The target is general transcription and DNA repair factor IIH subunit TFB5, from Eurotiomycetidae.

Target sequence: MPRAVRGVLIECDPSVKAIILKYDEERHDYIVEDLDDDRHLVIKESQLQNLKARLGKELDDKVMQPDESESE

Starting antibody Fv, with the heavy chain (HC) and light chain (LC) each numbered sequentially: VH: QVQLQQPGAELVKPGASVKLSCKASGYTSDSSSAHWVKQRPGRGLEWIGRIGAAMGVTKYNEKFKSKATLTVDKPSSTAYMQLSSLTSEDSAVYYCARGNWRPPRAFQYWGQGTTVTVSS VL: QAVVTQESALTTSPGETVTLTCRSSTGAVTTSNEANWVQEKPDHLFTGLIGGTSNRVPGVPARFSGSLIGNKAALTITGAQTEDEAIYFCALRYDGDLVFGGGTKLTVL

Folding the sequences together gives this model.
Amino acid sequence: MPRAVRGVLIECDPSVKAIILKYDEERHDYIVEDLDDDRHLVIKESQLQNLKARLGKELDDKVMQPDESESE
Amino acid sequence: QVQLQQPGAELVKPGASVKLSCKASGYTSDSSSAHWVKQRPGRGLEWIGRIGAAMGVTKYNEKFKSKATLTVDKPSSTAYMQLSSLTSEDSAVYYCARGNWRPPRAFQYWGQGTTVTVSS
Amino acid sequence: QAVVTQESALTTSPGETVTLTCRSSTGAVTTSNEANWVQEKPDHLFTGLIGGTSNRVPGVPARFSGSLIGNKAALTITGAQTEDEAIYFCALRYDGDLVFGGGTKLTVL
Repeated sequence: MPRAVRGVLIECDPSVKAIILKYDEERHDYIVEDLDDDRHLVIKESQLQNLKARLGKELDDKVMQPDESESE
Repeated sequence: QVQLQQPGAELVKPGASVKLSCKASGYTSDSSSAHWVKQRPGRGLEWIGRIGAAMGVTKYNEKFKSKATLTVDKPSSTAYMQLSSLTSEDSAVYYCARGNWRPPRAFQYWGQGTTVTVSS
Repeated sequence: QAVVTQESALTTSPGETVTLTCRSSTGAVTTSNEANWVQEKPDHLFTGLIGGTSNRVPGVPARFSGSLIGNKAALTITGAQTEDEAIYFCALRYDGDLVFGGGTKLTVL
């Protein structure tokens, strides 16, 4: 029988950690452990790809916002 | 419902090391951490560090980084703290406490403490 | 580094409301400091009361509440009882580090 959730320790900027914590509030799907600092989380291994994809989409949306191209 | 078991006392010589244990009984969540706290008379409480139950990731109070080493044995639900190069300043009561990073985010469970006496 | 300061002693009477405070040397205490309150009774009996500023540990009597008041964390006992005579410690979190206050001896007469 499966015994334990496998986790992956990640280091990320505090703003990225805040986003992951927000995602996790929905169903507690991503996080095995919050290390109580501002840069680390232990993520469920089975959810790591999903988390990366979701983060990538949100960050791409922020980079592509038109107001960031205020030229001039 | 959760109980933390610590040995009552350890008598050790200066220069030696001691390994203190903290065994959790009852159900414990992978979202908990074992914290270690030092109490000396008149000195209040000092946080030594913590170790996460899931992957054994540690964080230490800088004051104790060269003194304490935290480990966990997940199958036995036992956390350990090794104190090295003991001096009389290390004579104290040492508690383990269980913290949880999910609400209530409190030190909900406490061991009864191990009294460490360093004497020549 | 950061110093956490509490009243050294307070006296109250059964039925009275008493508030214990927890000050940070670094500035105003906020929810990011995740104030914790712990009770010590004789023979090293420690009990967690409050975490995350205001979250009561299950089983802790409702007369205990945590809050932020002014620039400090606060533990309020509404309707103190004689068994509440104890030493109360707060701890504040600073980027994963914890710092305990010196403790407040509460006497209930």

All structures and outcomes described here are model predictions, and none has been checked by experiment.

The LC R93K mutant is predicted to bind about as well as the starting design. The mutation exchanges one long, positively charged side chain for another in CDR-L3. Neither version settles into a reliable position on the target, so there are no contacts to compare and little to learn about the site. The starting design remains the running best.

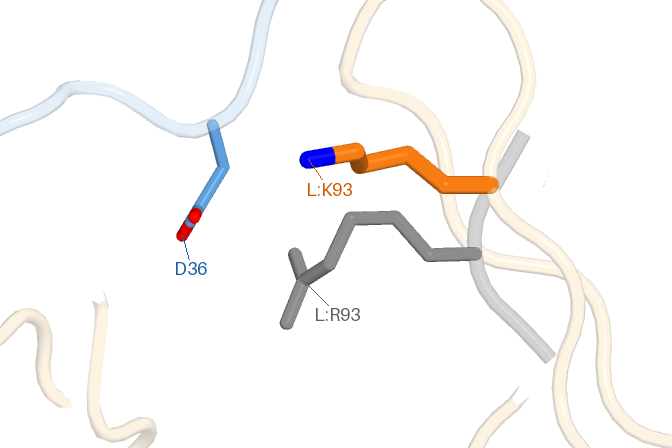
LC R93K is shown near target D36, with the old side chain in gray, the new one in orange and the target's residues in blue. In every panel, a dashed line is a polar contact in that particular model; only those that persist from model to model count as bonds in the text.

With HC D30Q/G52A, the antibody is predicted to bind worse. D30Q removes a negative charge from CDR-H1, and G52A adds a methyl group to CDR-H2 where there was no side chain. The model again cannot place the antibody with confidence, so contacts offer no explanation. Either mutation could be responsible, and both are dropped.

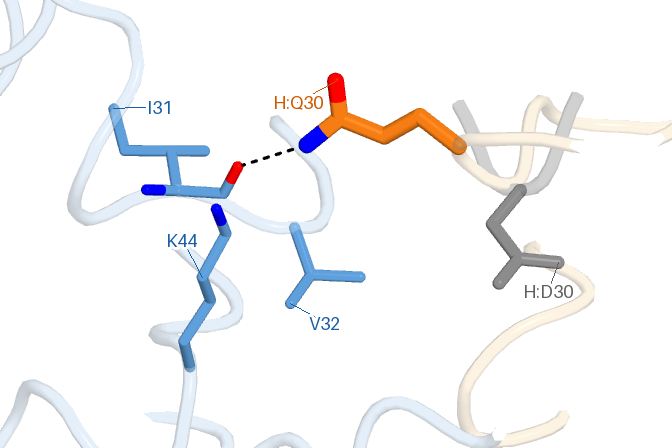
HC D30Q is shown with target I31, V32 and K44.

HC G99R/W101F, a pair of mutations in CDR-H3, is predicted to bind better, and a defined complex now emerges. HC R99 forms a salt bridge with target D36, while the ring of HC F101 lies against target I31, V32, E33 and D34. These residues belong to a loop that begins hydrophobic and then turns strongly acidic, with D36, D37 and D38 in a row.

Both new side chains make chemical sense here. Arginine brings a positive charge to the acidic part, and phenylalanine offers a nonpolar face, smaller than that of tryptophan, to the start of the loop. Because they arrive together, we cannot say how much each contributes. This mutant becomes the running best.

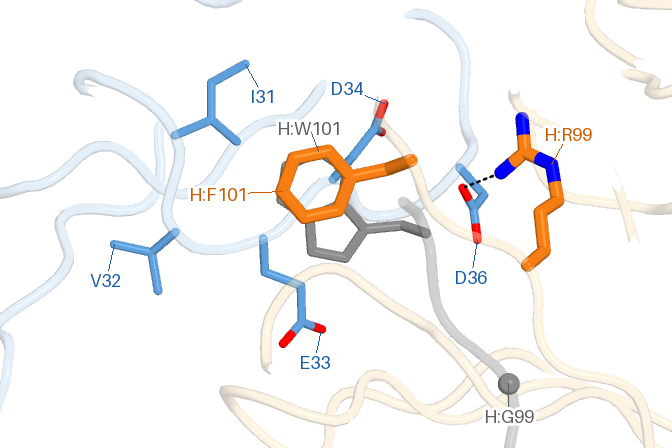
HC G99R/W101F is shown with target I31, V32, E33, D34 and D36.

LC G96T is predicted to bind worse than the running best. In CDR-L3, G96 makes a hydrogen bond from its own backbone to the backbone of target D36. Threonine loses that bond and rests against target D37 instead. CDR-H2 shifts too: HC A54 gains contact with target E33 and HC M55 with target V42, while M55 leaves target V32 and HC V57 no longer leans on E33.

Main chains must come close to hydrogen bond with each other, and a branched side chain probably hinders that approach. A mutation can thus disturb a backbone contact even though the bonding atoms are still present. The glycine is kept.

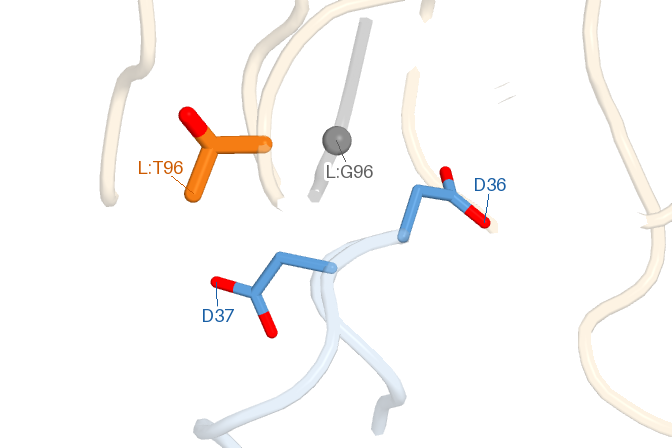
LC G96T is shown with target D36 and D37.

For HC F101Y, predicted binding is essentially unchanged. The tyrosine ring still covers target V32, E33 and D34, although it gives up the contact that phenylalanine has with target I31. Its added hydroxyl finds no hydrogen-bonding partner on the target. The site appears to accept either ring, and the running best keeps F101.

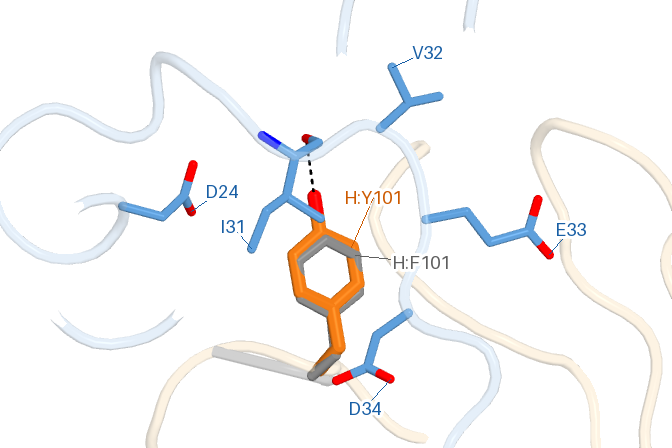
HC F101Y is shown with target D24, I31, V32, E33 and D34.

The HC G52N mutant is predicted to bind far worse. G52 in CDR-H2 only grazes target E33, yet with asparagine in its place the complex is no longer reliably defined. So light a contact does not explain so large a loss. Glycine may leave room for the target to approach, or it may allow a backbone shape that CDR-H2 needs. Either idea fits the earlier setback with HC D30Q/G52A, though that pair cannot confirm it. G52 stays.

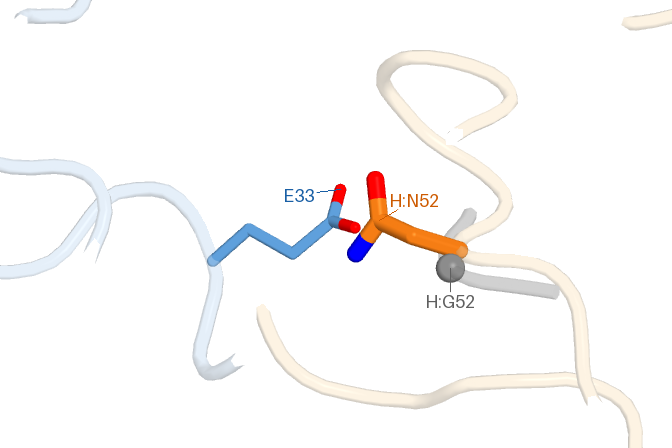
HC G52N is shown near target E33, with the mutant laid onto the pose of the earlier design.

Further along CDR-H2, HC M55H is predicted to bind worse. M55 rests against target V32 and E33, and its backbone donates a hydrogen bond to E33. With histidine, the model loses confidence in how the proteins meet. Methionine is flexible and nonpolar, so it can mould itself to a valine and to the carbon stem of a glutamate. A rigid, more polar ring probably fits that surface less well, and the mutation is set aside.

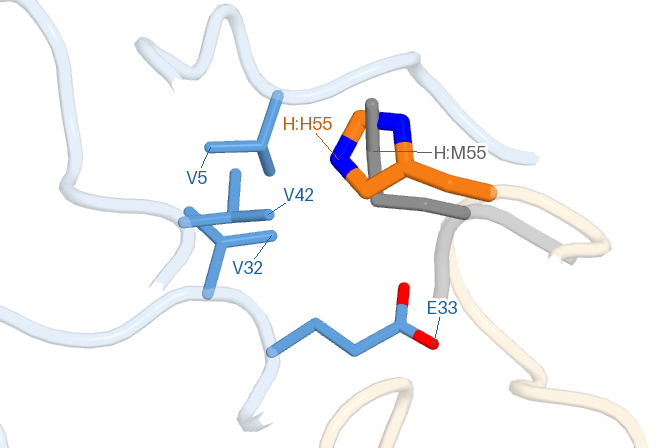
HC M55H is shown with target V5, V32, E33 and V42.

HC S33N makes little difference to predicted binding. The serine, in CDR-H1, only just reaches target D36, whereas asparagine hydrogen bonds to D36 and to the backbone of target D34. The backbones of HC A53 and A54 also gain hydrogen bonds to target E33.

Those additions come with losses. HC R50 gives up its salt bridge with D36 and moves its backbone-directed hydrogen bond from target D34 to L35, and HC M55 loses contact with target V32. The asparagine seems to take over partners that R50 already served, which shows why new bonds must be weighed against those they displace. The running best is unchanged.

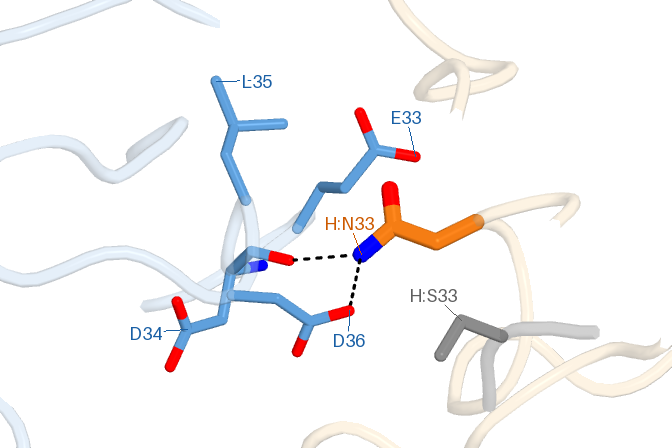
HC S33N is shown with target E33, D34, L35 and D36.

The HC R102L mutant is predicted to bind worse. R102 in CDR-H3 does several jobs: it forms a salt bridge with D24 on a target helix, hydrogen bonds to the backbone of target H28 and I31, and lies against H28. Leucine can supply nonpolar surface but has neither the charge nor the side-chain hydrogen-bond donors, and the mutant has no dependable docking position. The arginine probably anchors this side of the interface, and it is retained.

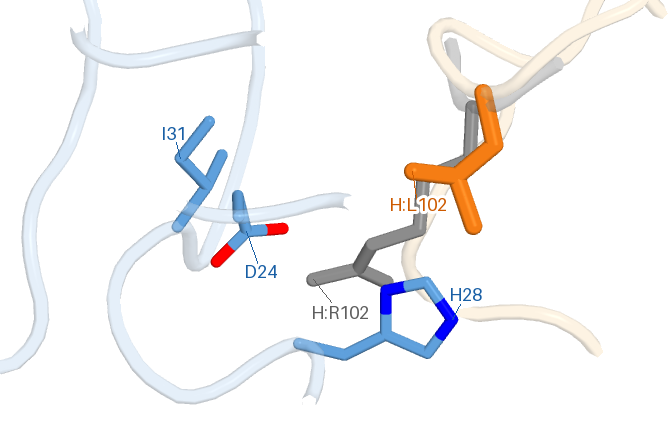
HC R102L is shown with target D24, H28 and I31.

HC D30R/A53K is predicted to bind worse than the running best. Position 30 in CDR-H1 merely brushes target V32, whether it holds aspartate or arginine. In CDR-H2, A53 has a faint contact with target E33, but lysine finds no lasting partner. Elsewhere, HC M55 stops resting against E33, while HC R50 gains a hydrogen bond to the backbone of target L35 and LC D95 meets target D37.

Both mutations make the antibody more positive, which might seem to suit an acidic site, but neither forms a salt bridge. The contacts do not reveal which one causes the decline, and neither is carried forward.

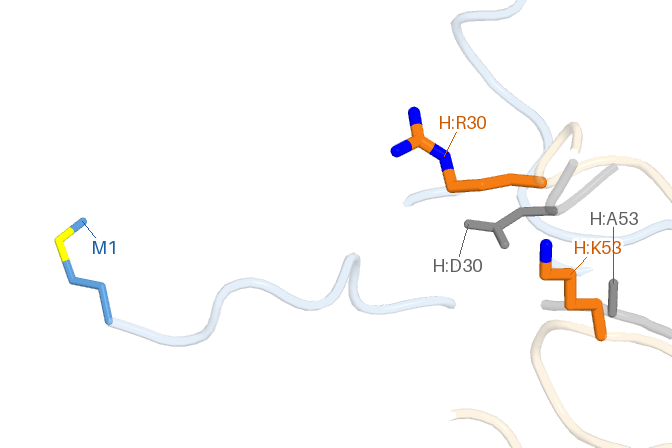
HC D30R/A53K is shown with target M1.

LC E34R, in CDR-L1, is predicted to bind better. The glutamate makes no consistent contact with the target, whereas arginine forms a salt bridge with target D36. The neighbours rearrange as well. LC R93 gains a salt bridge with D36, though it also comes near the positive charge of target K17. LC D95 touches target D37, and HC R50 releases its salt bridge with D36.

The charge reversal probably helps both by removing a negative charge near the acidic loop and by supplying a partner for it. Unlike the charges added at HC 30 and 53, this one reaches a carboxylate. The mutant becomes the running best.

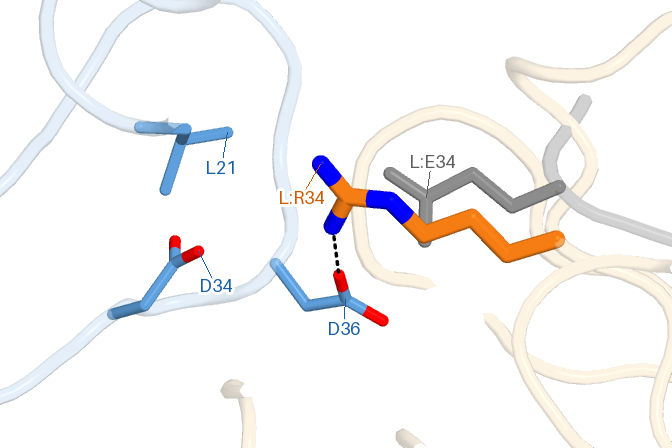
LC E34R is shown with target L21, D34 and D36.

With HC V57Y added, the antibody is predicted to bind better. V57 in CDR-H2 touches target E33 and L35 and hydrogen bonds to E33 through its backbone. Tyrosine preserves all of this and extends to L9 and V42 on the target's strands. HC A54 also comes to rest on target V32, and HC R102 gains a hydrogen bond to the backbone of target H28.

Target L9, L35 and V42 offer a hydrophobic patch that valine seems too short to cover. Burying more of it under a broad ring, with the backbone bond intact, is the likely source of the gain. Y57 joins the running best.

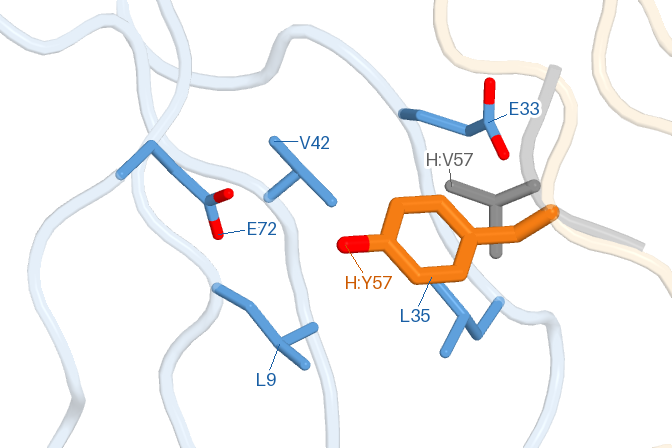
HC V57Y is shown with target L9, E33, L35, V42 and E72.

HC F101L is predicted to bind about as well as the running best. Leucine keeps the contacts with target I31, E33 and D34 but misses V32. The salt bridge to target D36 passes from LC R93 back to HC R50, which loses its hydrogen bond to the backbone of target L35, and R93 moves away from target K17. Taken with F101Y, this suggests that the position needs reasonable nonpolar bulk but not necessarily an aromatic ring. F101 remains in place.

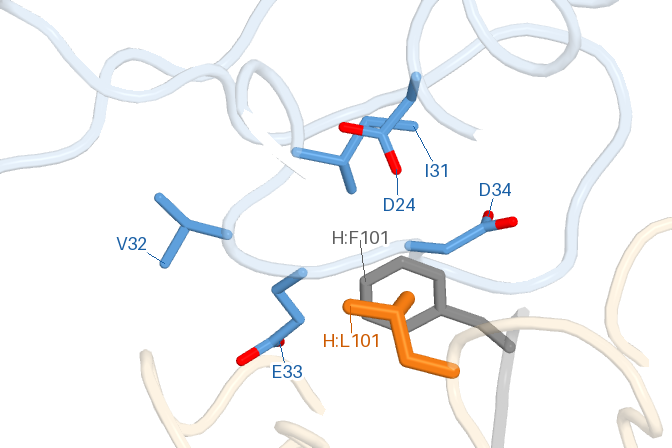
HC F101L is shown with target D24, I31, V32, E33 and D34.

Combining HC R102Y with LC R34G gives a mutant that is predicted to bind worse. Tyrosine still lies against target H28, but the salt bridge to target D24 and the hydrogen bonds to the backbone of H28 and I31 disappear. In the running best, LC R34 pairs with both target D34 and D36, and glycine holds neither. HC S33 and R50 step in at D36, but R50 loses its bond to the backbone of target L35, and HC F101 slips off target I31 and V32.

The loss cannot be divided between the two mutations, although it agrees with the single mutants that favored arginine at each position. Both arginines are kept.

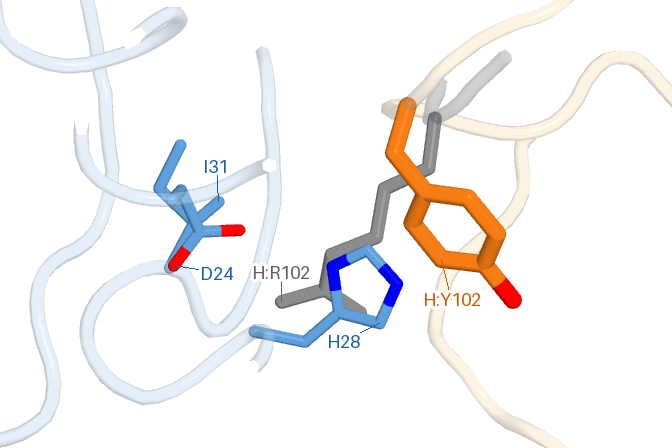
HC R102Y is shown with target D24, H28 and I31.

HC G56H leaves predicted binding at about the same level. This CDR-H2 residue hydrogen bonds to target E33 through its backbone, and histidine maintains the bond without adding a contact. Position 56 apparently has room for a side chain, so a glycine at the interface is not always essential. With no clear gain, the mutation is not adopted.

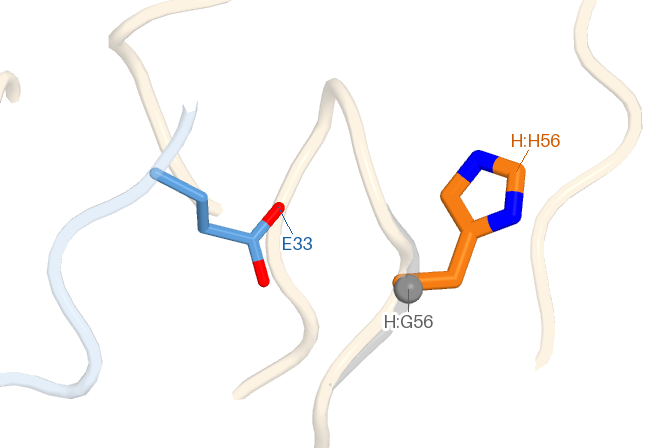
HC G56H is shown with target E33.

The best design overall carries HC V57Y/G99R/W101F and LC E34R. It is predicted to bind far better than the starting design, with moderate confidence in the modelled interface.

Final sequence: VH: QVQLQQPGAELVKPGASVKLSCKASGYTSDSSSAHWVKQRPGRGLEWIGRIGAAMGYTKYNEKFKSKATLTVDKPSSTAYMQLSSLTSEDSAVYYCARRNFRPPRAFQYWGQGTTVTVSS VL: QAVVTQESALTTSPGETVTLTCRSSTGAVTTSNRANWVQEKPDHLFTGLIGGTSNRVPGVPARFSGSLIGNKAALTITGAQTEDEAIYFCALRYDGDLVFGGGTKLTVL

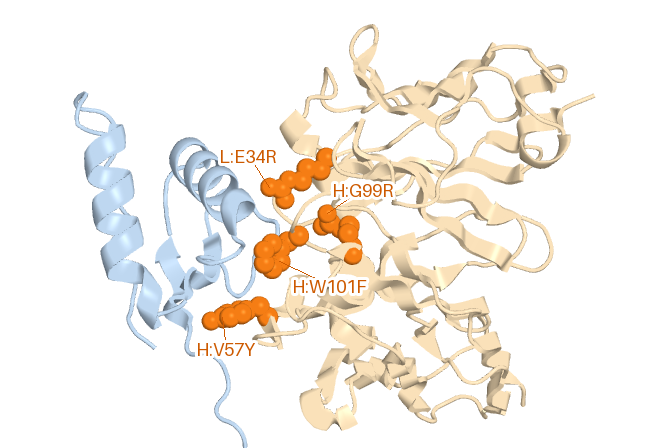
The whole final complex is shown with the target in pale blue, the antibody in pale orange and the side chains that differ from the start as orange spheres.

The predictions favor a binder that grips the target loop from I31 to D38 with well-placed positive charges. HC R99 pairs with target D36, LC R34 with D34 and D36, and LC R93 with D36 and D38, while HC R50 hydrogen bonds to the loop's backbone. On the neighbouring helix, target D24 is met by HC R102 and target E25 by HC R105. Arginine is especially suited to HC 102, where it also bonds to the target's backbone.

Alongside these charges, the predictions favor nonpolar cover: a large ring at HC 57 over target L9, L35 and V42, a flexible methionine at HC 55 against target V32, and phenylalanine, tyrosine or leucine at HC 101. The backbone of HC 54 to 57 should remain free to hydrogen bond with target E33, and that of LC 96 with target D36.

They argue against replacing the glycines at HC 52 and LC 96, putting histidine at HC 55, removing the arginine at HC 102 or leaving an acidic residue at LC 34. Adding positive charges that find no partner, or hydrogen bonds that displace existing ones, brings no predicted benefit.